# Fitting a nanobody to a DUF1104 helical surface

How do you hold a surface where oily side chains lie right beside charged and polar ones? Covering the oily ones is rewarding, but any polar group pulled out of water along the way needs a new hydrogen-bond partner. That is the problem posed by this largely helical site on a DUF1104 domain-containing protein from Campylobacterales.

The target sequence, possibly a single domain of the protein: MKKKIILFFLITSFVFAKVDYSEMSTQELIAIMGYVKDKNKKQFVRELNSRTSTMSEKEKQNYKNNLPKLNK

The starting binder, a 126-residue nanobody: QVQLVESGGGPVEAGGSLRLSCAASGRNVRNYAKAWFRQAPGKEREFLSVLFASGYPASIADSVKGRFTMSRDPAKITVYLQMNGLKPEDTAVYYCAALPPDRLVGFPLPGKYDDWGQGTQVTVSS

Predicted starting complex, target first:
Amino acid sequence: MKKKIILFFLITSFVFAKVDYSEMSTQELIAIMGYVKDKNKKQFVRELNSRTSTMSEKEKQNYKNNLPKLNK
Amino acid sequence: QVQLVESGGGPVEAGGSLRLSCAASGRNVRNYAKAWFRQAPGKEREFLSVLFASGYPASIADSVKGRFTMSRDPAKITVYLQMNGLKPEDTAVYYCAALPPDRLVGFPLPGKYDDWGQGTQVTVSS
């Protein structure tokens, strides 16, 4: 019983460590432009780009201001 | 209005560890980003880390990357700062602060935060 409980907890913890950008708000995605690790950058840019058509004017301005941070 | 109360500071020897807590309360407090800052004597407040409402892992300042880790409780109202490998340079008052969702792009800037705790002193002796 202990071994099964420990293994289940470890598996669950590993799954919860994965970043899911689809659950972040557009404001959060814009705020972290430039702070995303290279290994996650493709997934991040895909999600961010899916939001551009629904951004508010303030969000668009912040997005534009942060674009240079993605070119690293 | 959000109220923030830090705890867990104190004296510690170099190489030691401390865990700071910040209890948050107020309307919609779960939707606020929570951040840790510190202020050493004669210096400006330094951004350390932020945790967004979504739970996205914190942006961590380079000066403490690899040593400090930010987390929160399951109810999303208490945030923690685990500080390992402490150095005398880490001596400061540590502050918890909260940022509403419409100001998130300003997260590294102390001037963008309206809600601050009273601070907890961390003193690292050599």

All structures and binding effects here are computed rather than measured, and they may be mistaken. Numbering runs sequentially along each chain, not by an antibody scheme.

At the start, the binder's CDR2 loop lays F52 and Y56 over a patch that includes target V19, Y21, M24 and I32, while binder A53 and S54 hydrogen-bond to target E28. From CDR3, L104, V105 and F107 reach target Q27, E28, A31, Y35 and N62. Each candidate is made from the incumbent, the best design so far, and compared with it.

## F52→G and Y56→F

How does a candidate with F52→G and Y56→F fare against the incumbent?

Result: It is predicted to fare far worse. Binder F52 covers target E28, A31 and I32, and binder Y56 covers V19, Y21, M24 and I32. The candidate has no reliable pose. Glycine removes a whole ring and phenylalanine only a hydroxyl, but we cannot apportion the loss.

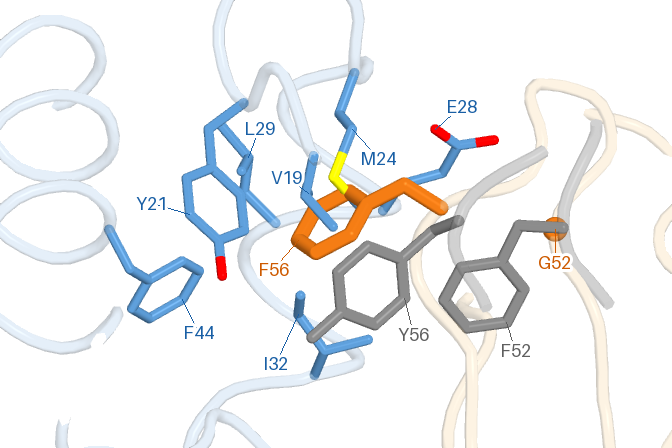
F52→G and Y56→F on the earlier pose near target M24, E28 and I32, with old side chains gray, new ones orange and target residues blue. Each close-up shows one of several predicted models, with close polar atoms joined by dashes; a bond that most other predictions lack is treated as absent in the text.

## S54→I and V105→Q

Does the binder bind better with S54→I and V105→Q?

Result: No, the prediction is far worse, with no dependable placement. Binder S54 hydrogen-bonds to target E28, which isoleucine's side chain cannot do. Binder V105 sits against target A31 and N62, where glutamine is longer and more polar. Either mismatch could matter.

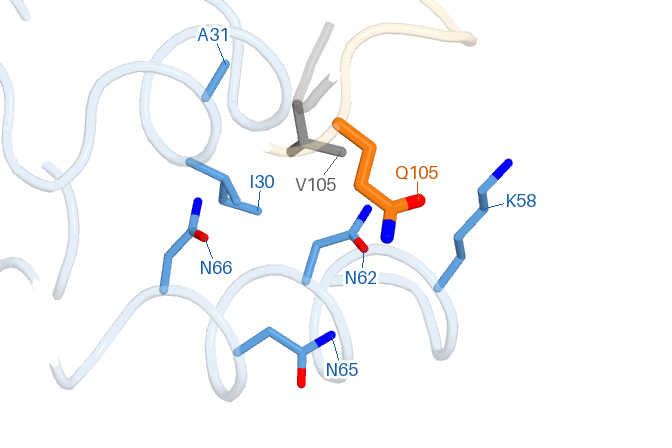
V105→Q on the earlier pose, near target A31 and N62.

## Y56→I and D102→S

Do Y56→I and D102→S weaken or strengthen the grip?

Result: They greatly weaken the predicted grip, and the pose becomes uncertain. Binder D102 only grazes target Q27 and K58, whereas binder Y56 spans the oily patch. Trading a broad ring for branched isoleucine is the likelier cause, though this pair cannot prove it.

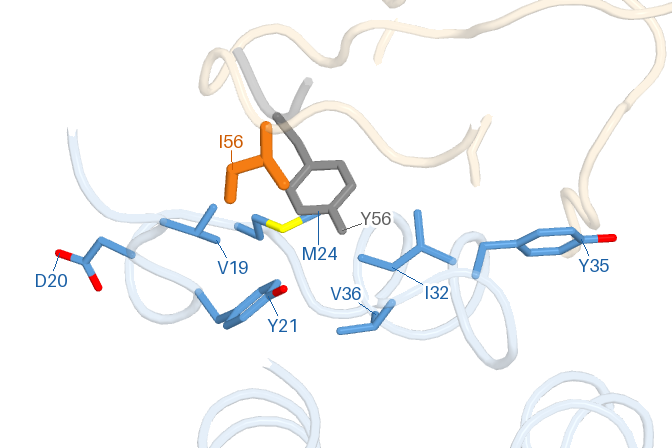
Y56→I near target V19, Y21, M24 and I32.

## S54→G

Would you expect S54→G to destabilise the complex?

Result: Yes, the modelled complex is greatly destabilised, and no trustworthy pose emerges. Binder S54 touches target M24 and bonds to E28 through both backbone and side chain. Glycine drops the hydroxyl and adds flexibility. Since this swap stands alone, we can infer that the small serine matters a great deal.

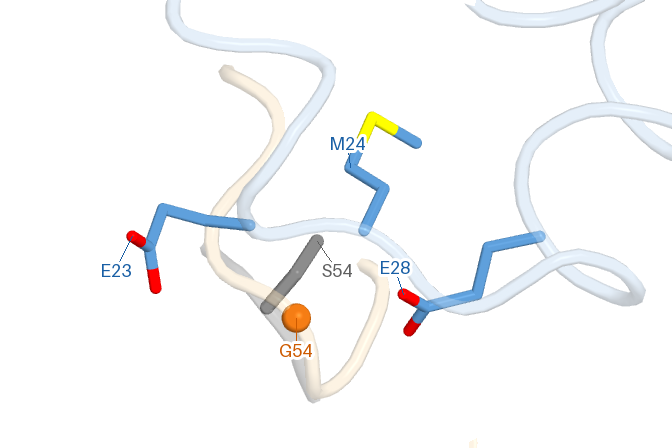
S54→G beside target E23, M24 and E28.

## F107→Y

How does F107→Y compare with the incumbent?

Result: It is predicted to fare worse. Binder F107 rests on target A31 and Y35. Tyrosine keeps Y35 but trades A31 for I32, and binder V105 loses A31 too. The added hydroxyl may make the ring sit differently, at a cost to its neighbour.

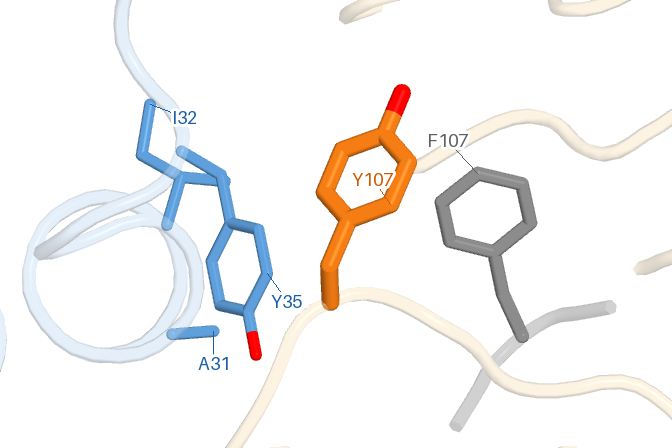
F107→Y by target A31, I32 and Y35, with the old binder laid onto the new pose.

## F52→Y and D102→T

Is binding better with F52→Y and D102→T?

Result: No, computed binding is worse, and the pose is unsure. Tyrosine keeps the ring that binder F52 sets against target E28, A31 and I32, but there may be little room for its hydroxyl. Threonine also removes binder D102's charge near target K58, so the cause stays open.

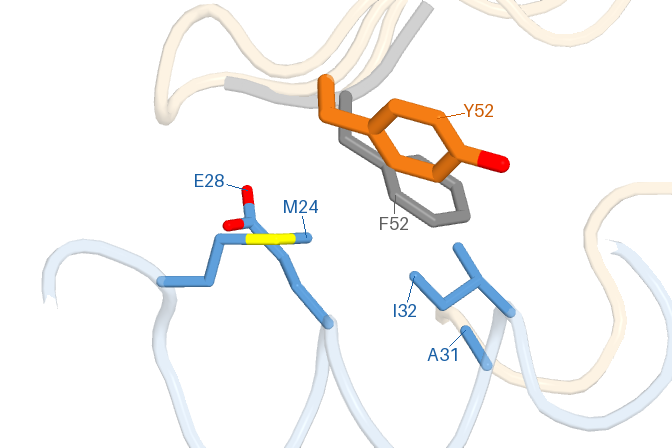
F52→Y near target E28, A31 and I32.

## F52→R

Does F52→R loosen or tighten the grip?

Result: It greatly loosens the predicted grip. Arginine might in principle pair with target E28, yet no credible pose appears. Binder F52 also covers target A31 and I32, and a flexible, charged chain is probably a poor cover for those hydrocarbon groups.

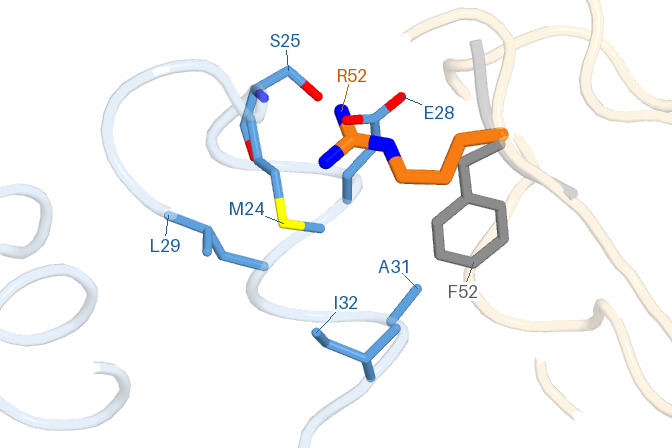
F52→R on the earlier pose, near target E28, A31 and I32.

## L104→F and V105→P

Should L104→F and V105→P destabilise the complex?

Result: Yes, it is predicted to be less stable. Binder position 104 still meets target Q27 and E28, and position 105 still meets A31 and N62, so the contacts do not explain the decline. A bulkier ring or proline's backbone restraint might be responsible.

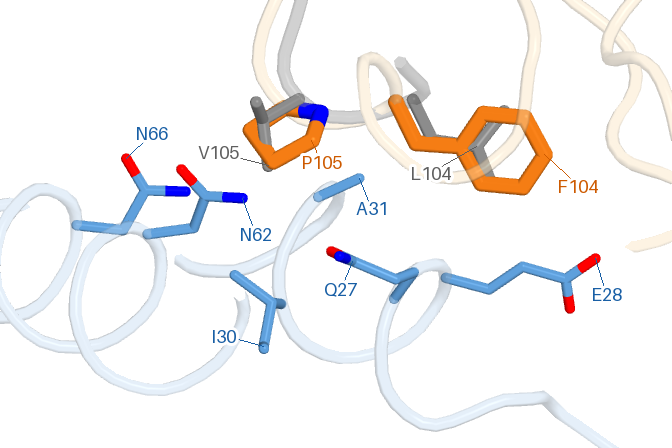
L104→F and V105→P near target Q27, E28, A31 and N62.

## P108→S

How does the P108→S candidate fare?

Result: It is predicted to fare better and becomes the incumbent. Proline and serine alike only brush target Y35. Elsewhere, binder F52 loses target A31, and binder K65 approaches the like-charged target K37. Neither accounts for a gain; perhaps serine lets CDR3 settle more comfortably.

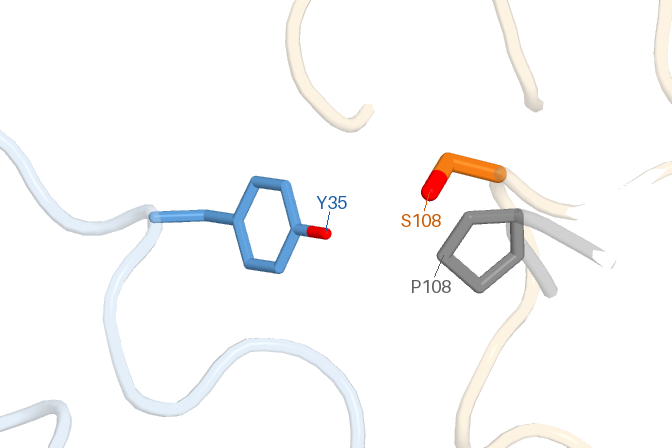
P108→S beside target Y35.

## Y56→F and R103→Y

Does the new incumbent bind better with Y56→F and R103→Y?

Result: No, it is expected to bind far worse. Binder Y56 now contacts target V19, M24 and I32; phenylalanine loses I32, and the pose shifts. Binder position 103 has no lasting target contact either way. The hydroxyl may help seat the ring, but an indirect effect of R103→Y remains possible.

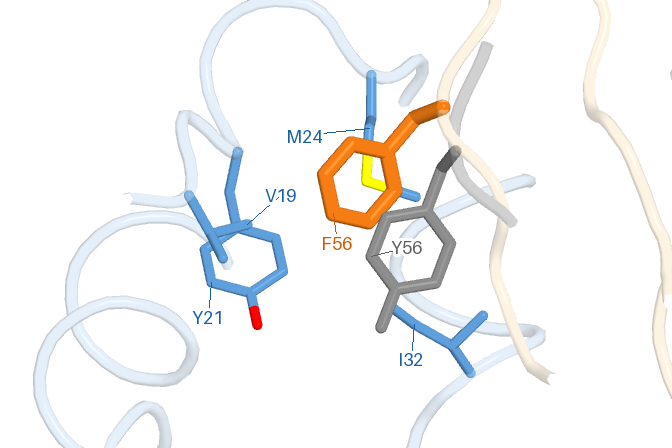
Y56→F near target V19, Y21, M24 and I32.

## F107→P

Does F107→P weaken or strengthen the hold?

Result: The predicted hold is much weaker, with no reliable pose. In the incumbent, binder F107 spans target A31, I32 and Y35. Proline cannot reach as far, and it constrains the backbone. Together with the tyrosine result, this suggests that a plain aromatic ring suits the spot.

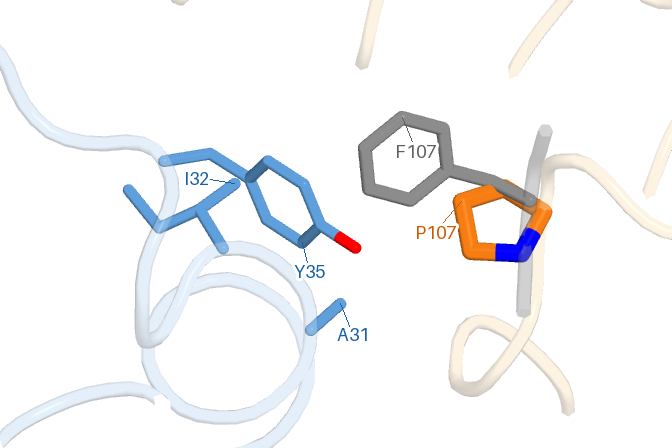
F107→P near target A31, I32 and Y35.

## A58→L and P101→V

Would A58→L and P101→V destabilise the complex?

Result: No, the modelled complex is stabilised, and both swaps enter the incumbent. Binder A58 scarcely reaches target I32, while leucine lies against I32 and Y35. Valine at binder 101 firms up a faint contact with target Q27.

Binder I60 also gains target Y35, and binder D102 forms a backbone hydrogen bond to target K58. The like-charge encounter between binder K65 and target K37 disappears, as does a contact between binder F52 and target M24. Fuller coverage of the interface's edges plausibly helps, but neither swap earns sole credit.

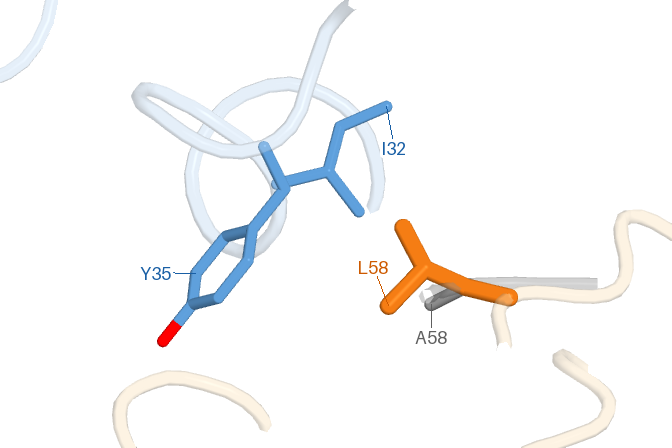
A58→L beside target I32 and Y35.

## F52→S and D102→S

How do F52→S and D102→S fare against this incumbent?

Result: They are predicted to fare far worse, with no settled pose. Serine cannot replace binder F52's cover over target E28 and I32. Binder D102 bonds to target K58 through its backbone, which serine could in principle still do. The missing ring is thus the stronger suspect.

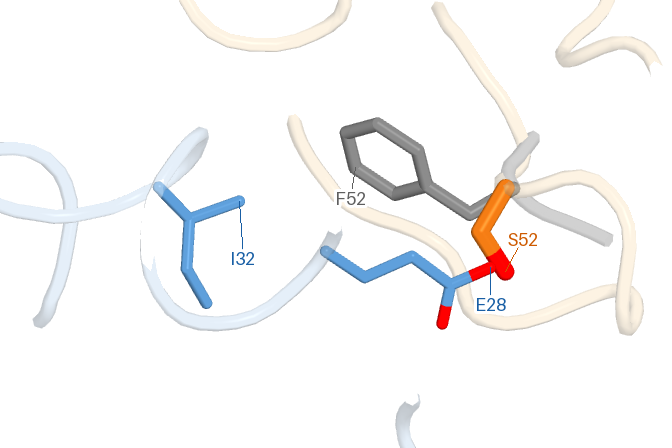
F52→S on the earlier pose, near target E28 and I32.

## K34→R and P57→A

Is the target bound better with K34→R and P57→A?

Result: Yes, predicted binding improves, and both swaps are carried forward. Neither binder position, 34 in CDR1 or 57 in CDR2, touches the target consistently before or after, so contacts offer no explanation. Removing a proline beside binder Y56 might ease the loop, but that is conjecture.

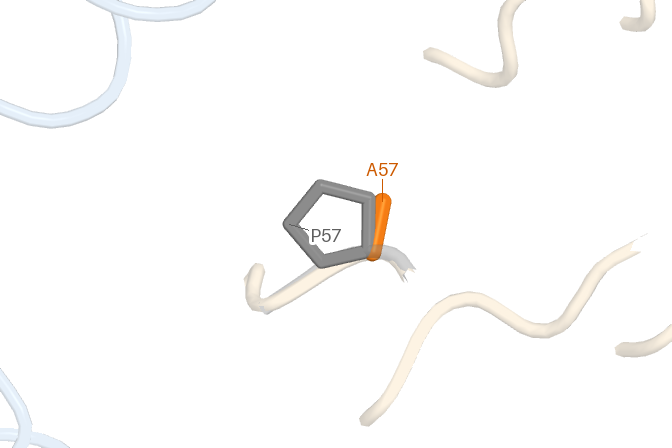
P57→A with the old binder laid onto the new pose and no target residue close enough to draw.

## S54→G and Y56→L

Do S54→G and Y56→L weaken or strengthen the grip?

Result: The computed grip weakens sharply, and the placement is doubtful. Binder S54's hydroxyl no longer serves target E28, and leucine replaces the ring lying across target V19, Y21, M24 and I32. S54→G was already very costly alone, so we learn little about leucine.

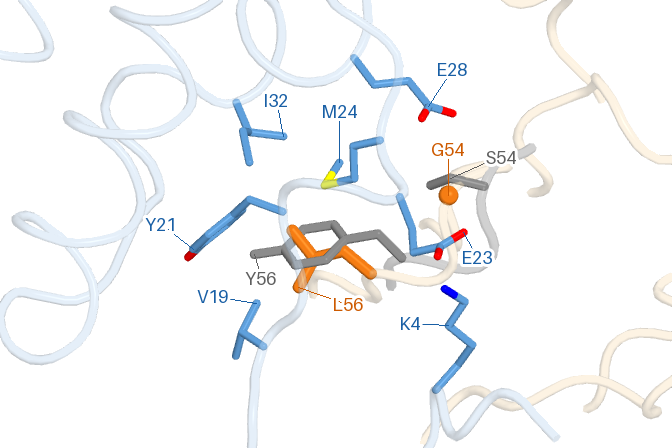
S54→G and Y56→L near target V19, Y21, M24, E28 and I32.

## S54→G and F107→H

Would you expect S54→G and F107→H to destabilise the complex?

Result: Yes, severely in the prediction, which yields no convincing pose. Histidine offers a smaller, more polar ring where binder F107 meets target A31, I32 and Y35. Losing the serine's bond to target E28 could explain the outcome by itself, however.

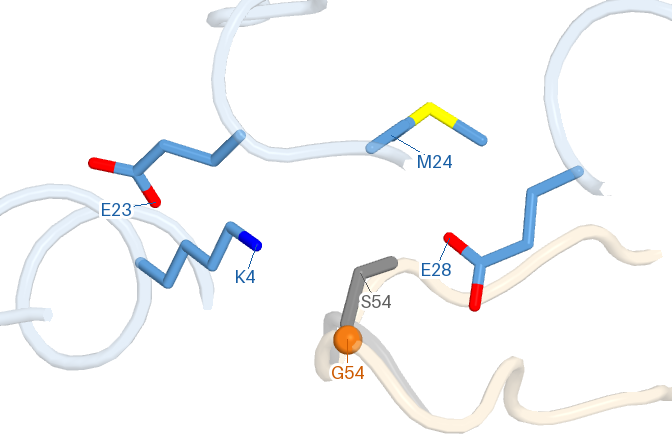
S54→G on the earlier pose, near target M24 and E28.

## S54→G and V105→T

How does a candidate with S54→G and V105→T fare?

Result: It is predicted to fare far worse. Binder G54 keeps the backbone hydrogen bond to target E28 but loses the side-chain bond and the contact with M24. Threonine at binder 105 meets target N62 as valine does, while binder F107 loses target I32. The backbone bond alone seems insufficient, though threonine may share the blame.

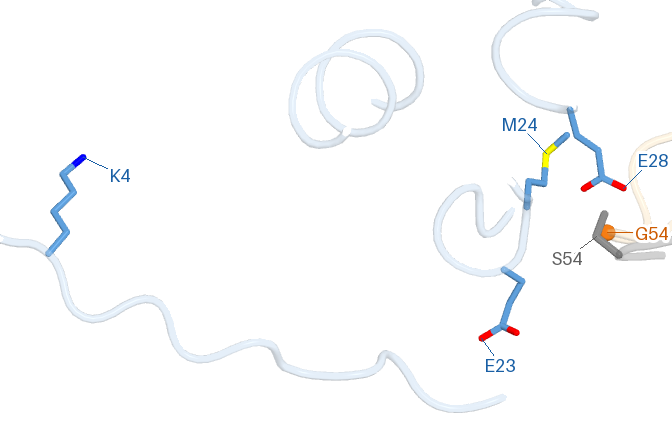
S54→G beside target E23, M24 and E28.

## L104→M

Does the binder bind better with L104→M?

Result: No, predicted binding is worse. Binder L104 lies against target Q27 and E28; methionine keeps only Q27, and binder F107 slips off target I32. Leucine's compact, branched shape probably fits here better than a flexible chain.

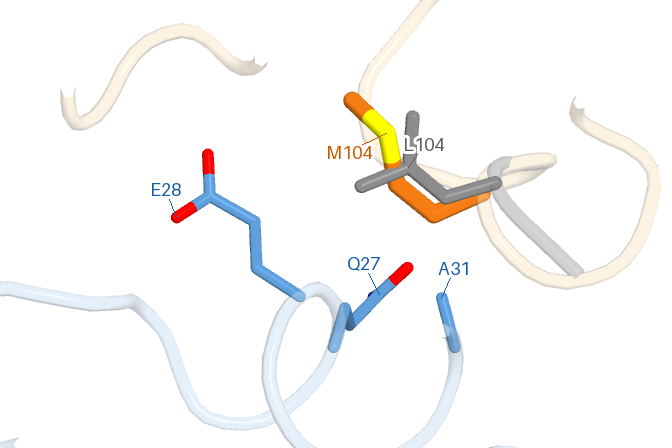
L104→M near target Q27, E28 and A31.

## The best design and what the target wants

The best design carries K34→R, P57→A, A58→L, P101→V and P108→S. It is predicted to bind far better than the start, with a confidently modelled interface.

Its sequence: QVQLVESGGGPVEAGGSLRLSCAASGRNVRNYARAWFRQAPGKEREFLSVLFASGYALSIADSVKGRFTMSRDPAKITVYLQMNGLKPEDTAVYYCAALPVDRLVGFSLPGKYDDWGQGTQVTVSS

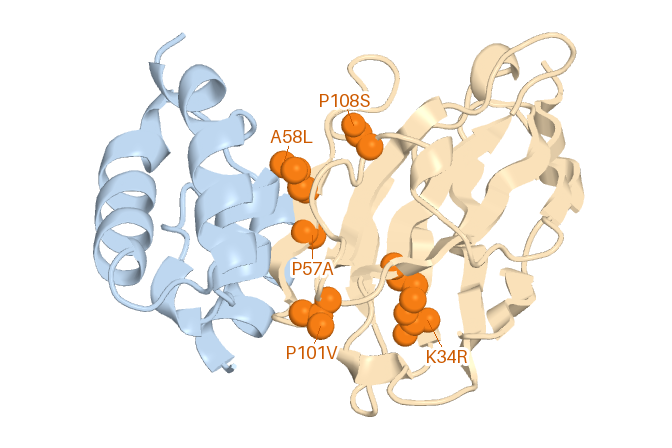
The final complex, with the target pale blue, the binder pale orange and side chains that differ from the start as orange spheres.

The predictions favor a CDR2 that satisfies target E28 while covering the oily surface beside it. Binder A53 supplies a backbone hydrogen bond, and position 54 wants serine's small hydroxyl. Position 52 wants phenylalanine over target E28 and I32. Tyrosine appears best at binder 56, across target V19, Y21, M24 and I32, although it is never swapped alone.

In CDR3, they favor leucine at 104 against target Q27 and E28, and phenylalanine at 107 across target A31, I32 and Y35. Less directly, they support keeping binder V105 by target N62, D102's backbone bond to target K58, and the hydrophobic L58 and I60 against target Y35.

The predictions argue against glycine at binder 54, arginine at 52, methionine at 104, and tyrosine or proline at 107. They favor leaving that core intact and adjusting its surroundings, where every improving candidate replaces a proline, though only P108→S shows that benefit on its own.